Tuning a nanobody against an iron-only hydrogenase system regulator

A phenylalanine, the only aromatic residue at the site, sat on a helix among charged side chains and small alanines. It belonged to the target, an iron-only hydrogenase system regulator from Bacillota, and the binder was a nanobody. Nothing was measured: all structures and outcomes described here were computed.

Target sequence: MECNIMVVRIGERLGTSPKAQEVLSRFGCSIRARLGLHEAGDECSDEGVLILQLTGEKAEMKALEAALNKLESVKAKLVTLD

Starting nanobody: DVQLVESGGGLVQPGGSLRLSCAASESIAGIEHMAWYRQGPGEQRELVAVIDVDGVAHYADSVKGRFTISRDNAKNMVYLLMSNLRPEDTAVYYCNRLHGTPWGQGTQVTVSS

Backbone model:
């Protein structure tokens, strides 16, 4: 059984976080859990790390990865543990 | 609501090929992801392939290397080229935008010797 995690870094560019949230909403059925991490002491920043636990078809996970990576100042990487 | 009409299904022998077509009633040019799904007997509908506006495609592992999704935004068409078909590919095939509703009638693909 595969464990699929996506690590997403969201930069501080104005408007990046709302654009990332729009992408995530399009793929909401594939996201079992999400965890947001911010730099210590910087809770007002748009910059952060998002950890997504994914479920479903690999094709959809790859589509999410690609969609996030199209955004300026966003890097996403799918990690599969079996 | 976008109306979706799937076609091109039929009875085919193992190893055969089919090309499915999906005609949309409205423009798909603004829809970021179009997809093909399938539903086998007694099974839930599953994603088979997805393609974005830039033509980048992703596939379920079960069909990778055998199926090709494409889209023609000018004609409001989405296609699925299926090659080297297997009995396990037997299903009703549906197109939609990713996670979209409502569903069309689908087109039946039956792979049997």

Residues are numbered sequentially along each chain, without an antibody numbering scheme. Each step made one mutation in the working design, the best nanobody so far, and was judged against it.

H58L, in CDR2, was predicted to make binding weaker. The histidine had rested against the target's helical A59, K62 and A63, whereas the leucine variant could not be placed reliably. A flat, polar ring may have suited the neighbouring lysine better than a branched hydrocarbon.

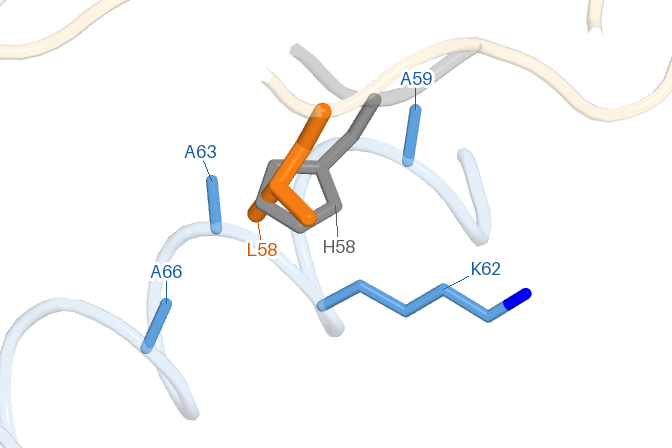
H58L beside the target's A59, K62, A63 and A66, with the old side chain gray, the new one orange and target residues blue. In every panel, a dashed line is a polar contact in that particular model; some don't hold up in repeat predictions, and the text doesn't count them.

On the next prediction, H99I in CDR3 would weaken binding. H99 had touched the target's C29 and E60 and hydrogen-bonded to the latter. An isoleucine side chain cannot make that bond, which may explain why no dependable complex emerged.

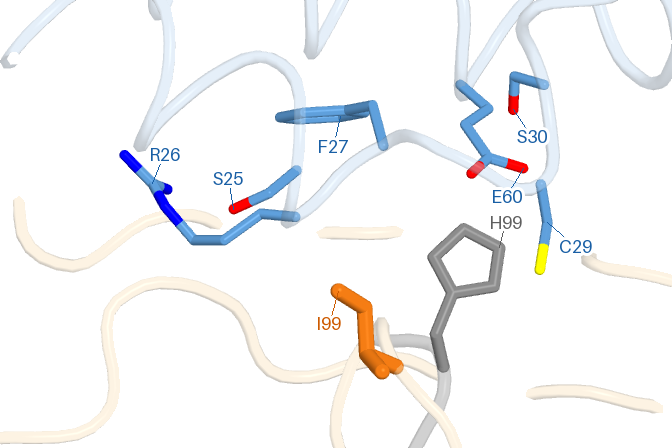
H99I, laid onto the earlier design's pose, near the target's F27, C29 and E60.

For Y59F in CDR2, predicted affinity showed no real departure from the working design. Both rings merely grazed the target's A59, so the tyrosine hydroxyl apparently contributed little. The tyrosine stayed.

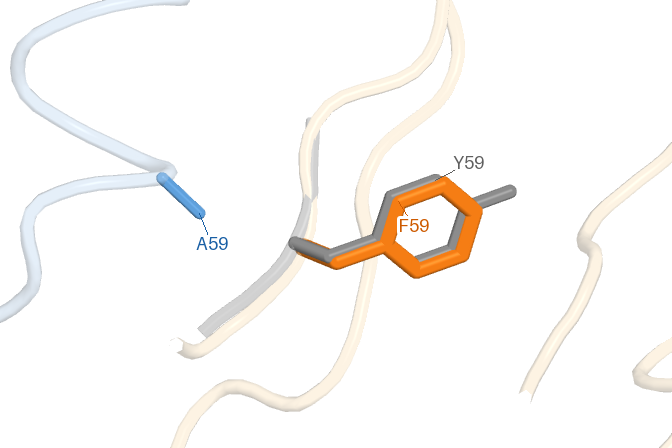
Y59F near the target's A59.

D54I, also in CDR2, was classed as affinity-reducing in the prediction. The aspartate had formed a salt bridge with the target's K70, and with isoleucine the binding position became uncertain. A hydrophobic group was probably a poor fit for this polar spot.

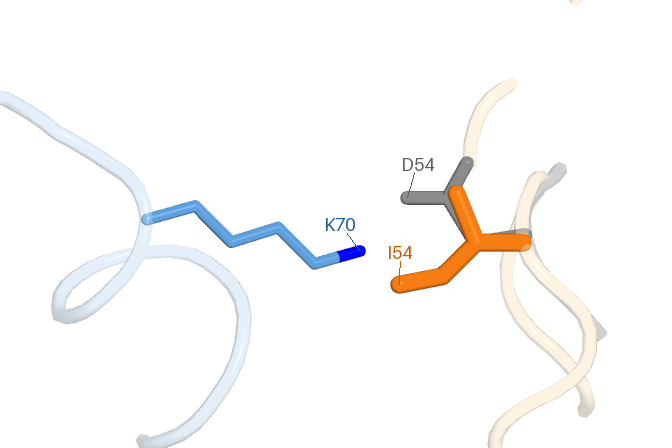
D54I near the target's K70.

D54A seemed to diminish predicted affinity. It too removed the carboxylate facing the target's K70 and left the complex poorly defined. Since alanine is small, bulk alone was unlikely to explain both results; the shared loss of polarity was a more plausible cause.

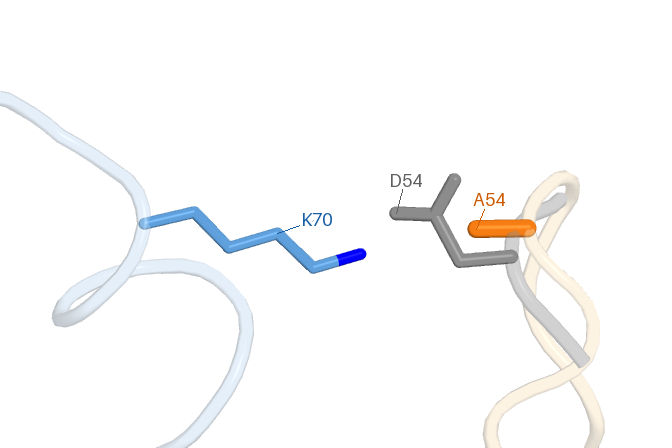
D54A near the target's K70.

Introducing V50F into CDR2 decreased the computed affinity. The valine had only brushed the target's A59 and A63, and the variant had no convincing placement. What looked like spare room may have been too tight for an aromatic ring.

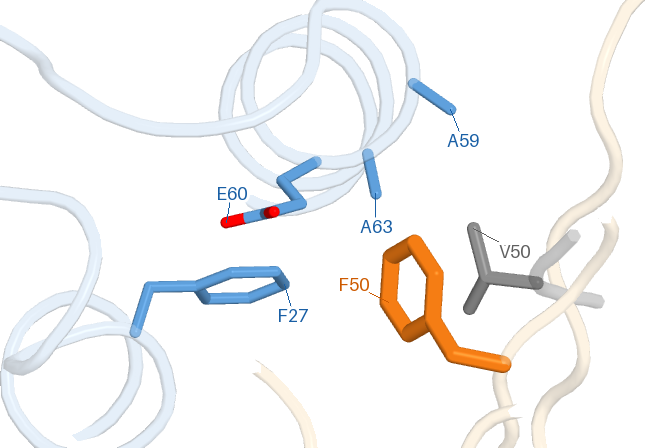
V50F among the target's F27, A59, E60 and A63.

D52P, in CDR2, was expected to make binding weaker. D52 had made another salt bridge to the target's K70, and the proline variant had no well-defined binding mode. Proline both removes the charge and restricts the backbone, and this step could not separate the two effects.

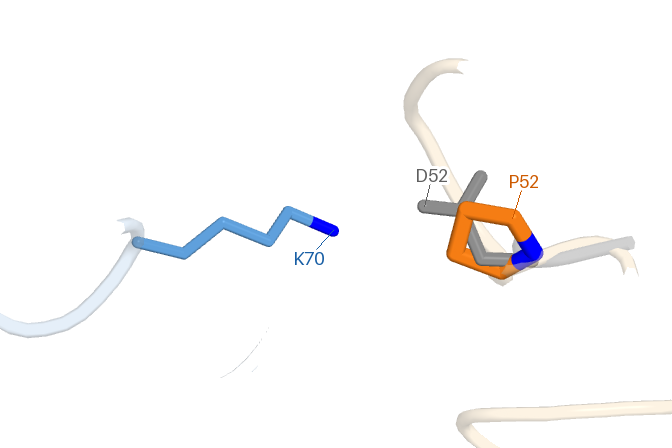
D52P near the target's K70.

As modelled, L98H in CDR3 would weaken binding. The leucine had leaned on F27, the target's phenylalanine, but the histidine variant could not be positioned with confidence. That aromatic face probably preferred a nonpolar partner.

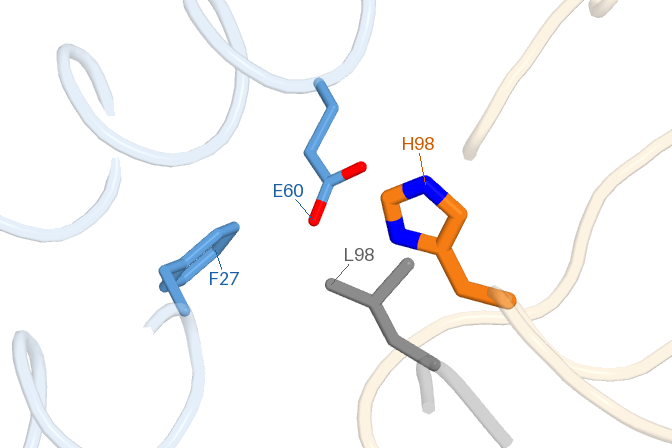
L98H near the target's F27 and E60.

Predicted affinity with A29S, in CDR1, stayed level with the working design. Neither side chain made lasting contact with the target, so the added hydroxyl presumably had nothing there to engage. The alanine was retained.

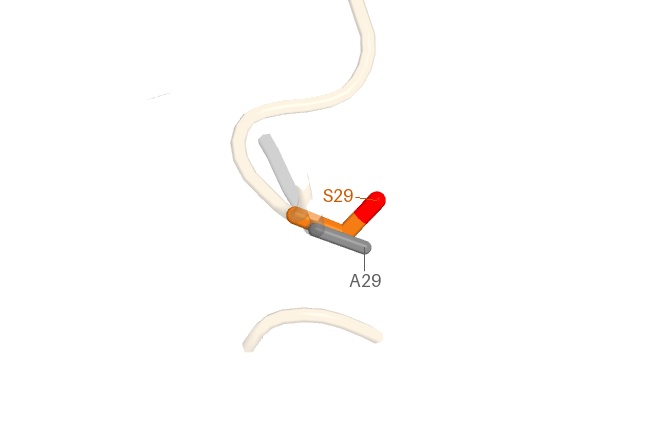
A29S, with no target residue close enough to be drawn.

The prediction classed Y59P, in CDR2, as affinity-enhancing. Proline skimmed the target's A59 just as tyrosine had, and the differences appeared elsewhere. The binder's A60 now lay against E57 in a target loop, while the binder's framework E46 was no longer close to that like charge. Because phenylalanine had changed little here, a backbone effect of proline was a reasonable inference. Y59P entered the working design.

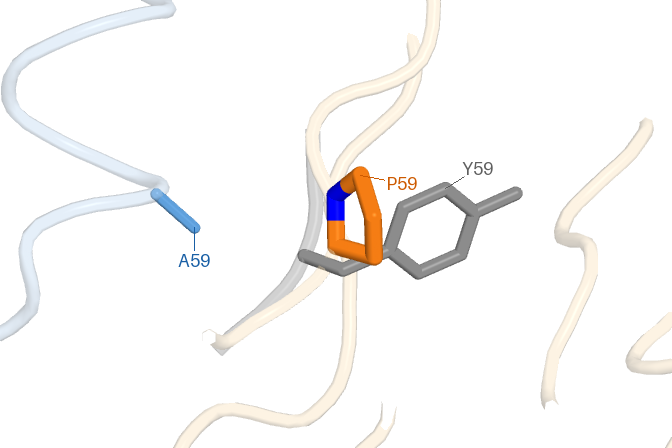
Y59P near the target's A59.

E32K, in CDR1, appeared to diminish predicted affinity sharply. The glutamate had lain against the target's R26 and formed a salt bridge with its K70, and the lysine variant gave no trustworthy complex. Reversing the charge beside two basic residues probably turned attraction into repulsion.

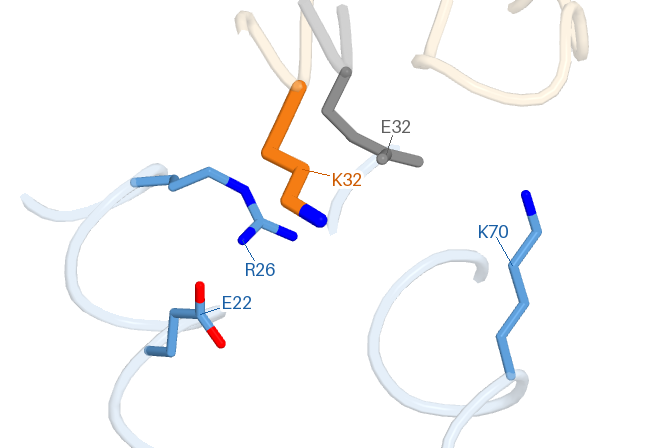
E32K near the target's E22, R26 and K70.

Introducing H33E into CDR1 greatly increased the computed affinity. The histidine had sat against the target's F27; glutamate preserved that contact and added a salt bridge to the target's R26. The binder's V50 also settled onto the target's A63. Glutamate probably suited the spot because its methylenes could lie on the ring while its carboxylate reached the arginine. H33E joined Y59P in the working design.

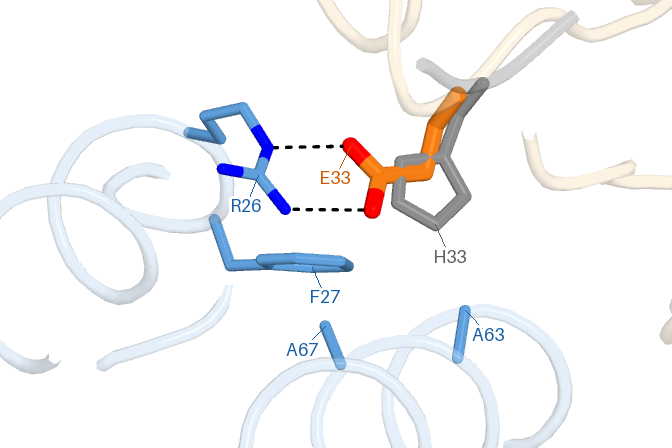
H33E near the target's R26, F27, A63 and A67.

V53T, in CDR2, was predicted to make binding no different. Threonine has nearly the shape of valine, and each made only glancing contact with the target's K70. The hydroxyl brought no evident benefit, and valine remained.

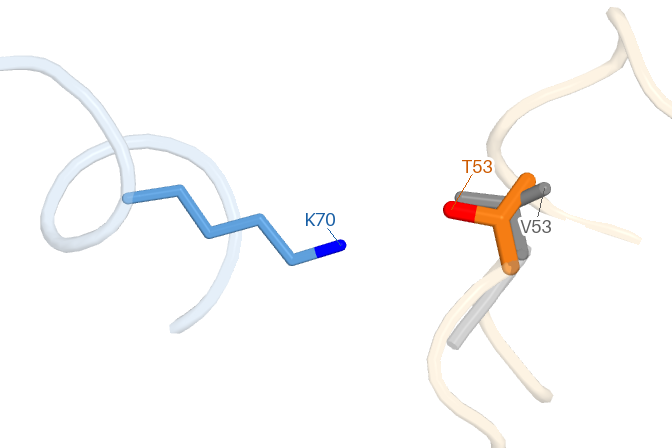
V53T near the target's K70.

On a fresh prediction in the Y59P/H33E background, V50F would make binding much weaker. The valine now rested on the target's A63, and phenylalanine again left the placement unresolved. With the surfaces already in contact, the ring plausibly had even less room.

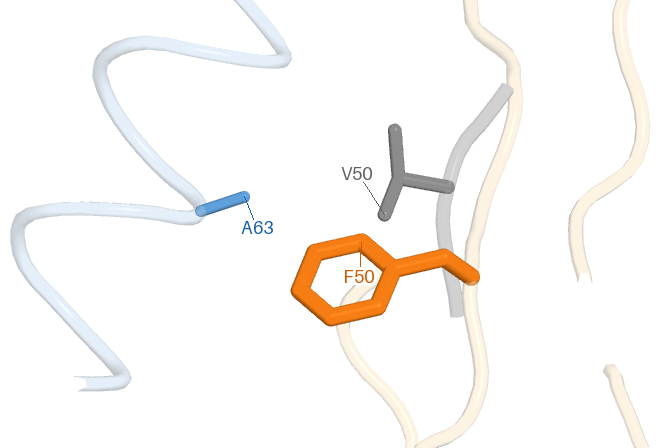
V50F near the target's A63.

With V50L, computed affinity held close to that of the working design. Leucine kept the contact with the target's A63 and reached its E60, but the binder's framework L47 lost touch with E60. The position apparently accepted a slightly larger aliphatic group, trading one contact for another. Valine was kept.

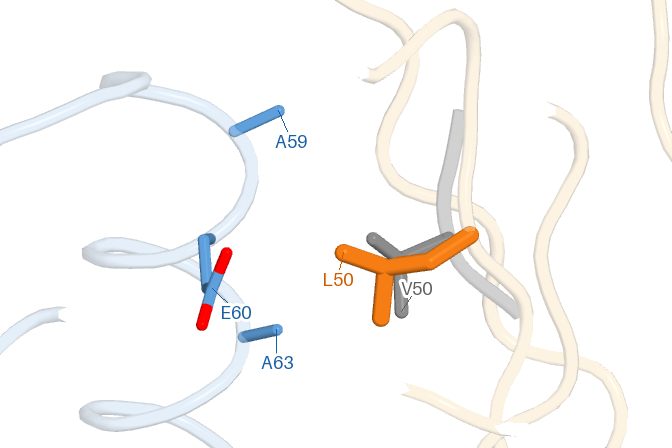
V50L near the target's A59, E60 and A63.

L98R, in CDR3, fell among the mutations predicted to reduce affinity. The leucine by now touched the target's F27 and E60. Arginine maintained both contacts and added a salt bridge to E60, while the binder's H99 no longer packed against that glutamate. The new ion pair may not have repaid the disturbance to H99 or the cost of burying a charge. As with histidine, a polar replacement fared worse than leucine.

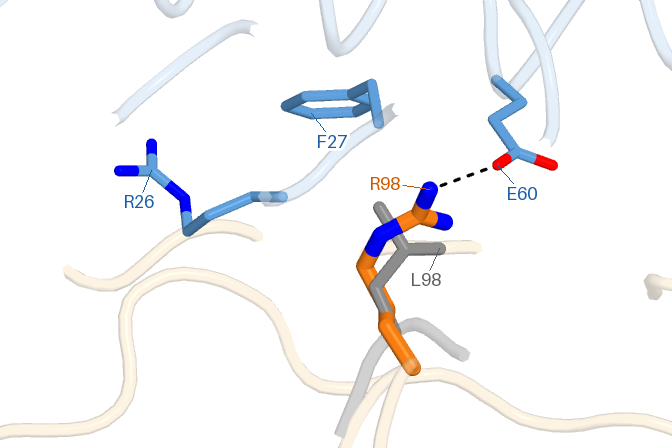
L98R near the target's R26, F27 and E60.

V53A, in CDR2, seemed to leave predicted affinity intact. Shortening the side chain removed its faint contact with the target's K70. Together with the threonine result, this suggested that the position mattered little in this arrangement, and the working design was unchanged.

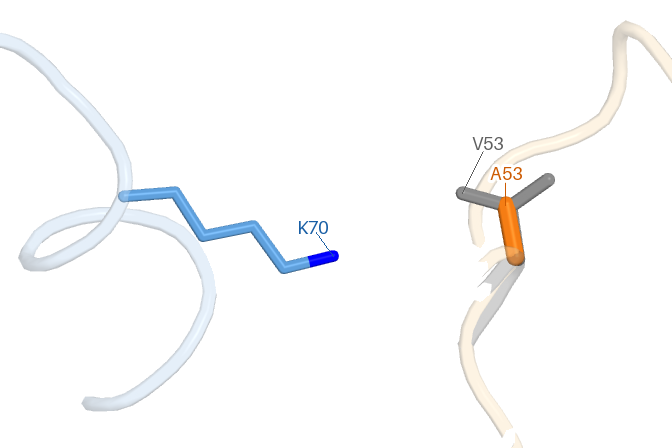
V53A near the target's K70.

Introducing D54Q into CDR2 increased the modelled affinity. Glutamine gave up the aspartate's salt bridge to the target's K70 and instead hydrogen-bonded to the backbone of the target's A66. Other contacts shifted too. The binder's D52 lost its own bridge to K70 and moved against the target's A63, and V50 gained the target's A59. The binder's H58 left A63, L47 left the target's E60, and E32 came near the like-charged E22 of the target. With so much rearranged, the new bond could not take sole credit. Still, glutamine offered polar bonding that isoleucine and alanine had lacked in the earlier background, suggesting that polarity mattered here more than charge. D54Q was carried forward.

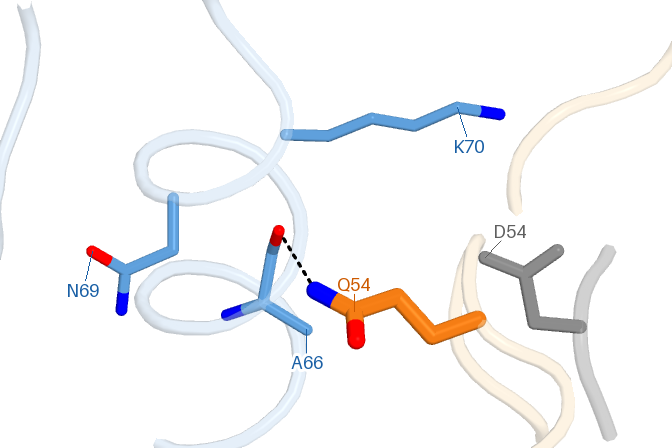
D54Q near the target's A66, N69 and K70, with the old binder laid onto the new pose.

The best design overall was H33E/D54Q/Y59P. It was predicted to bind far better than the starting nanobody, and its interface was modelled with confidence.

Final nanobody: DVQLVESGGGLVQPGGSLRLSCAASESIAGIEEMAWYRQGPGEQRELVAVIDVQGVAHPADSVKGRFTISRDNAKNMVYLLMSNLRPEDTAVYYCNRLHGTPWGQGTQVTVSS

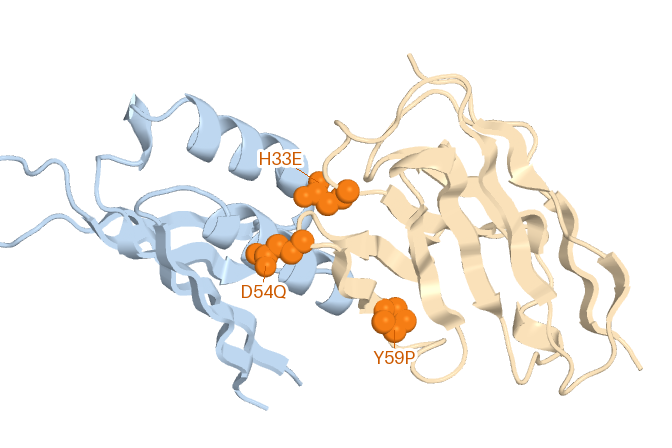
The whole final complex, with the target pale blue, the binder pale orange and the side chains that differ from the start as orange spheres.

Around the target's R26 and F27, the predictions favored glutamates at binder positions 32 and 33, with E33 engaging both residues and giving the largest gain. They also favored nonpolar L98 against the target's F27 and E60, and H99 hydrogen-bonded to E60. Along the target's alanine-rich helix, they preferred a modest aliphatic side chain at binder position 50, histidine at 58, a neutral amide at 54 that could reach the backbone, and proline at 59, which probably acted indirectly. Binder positions 29 and 53 tolerated the small changes tried.

The predictions disfavored lysine at binder position 32, an aromatic ring at 50, proline at 52, nonpolar replacements at 54, 58 and 99, and polar ones at 98. Salt bridges alone were an unreliable guide: one accompanied a large predicted gain at the target's R26, another accompanied a decline at its E60, and the best design had none to its K70.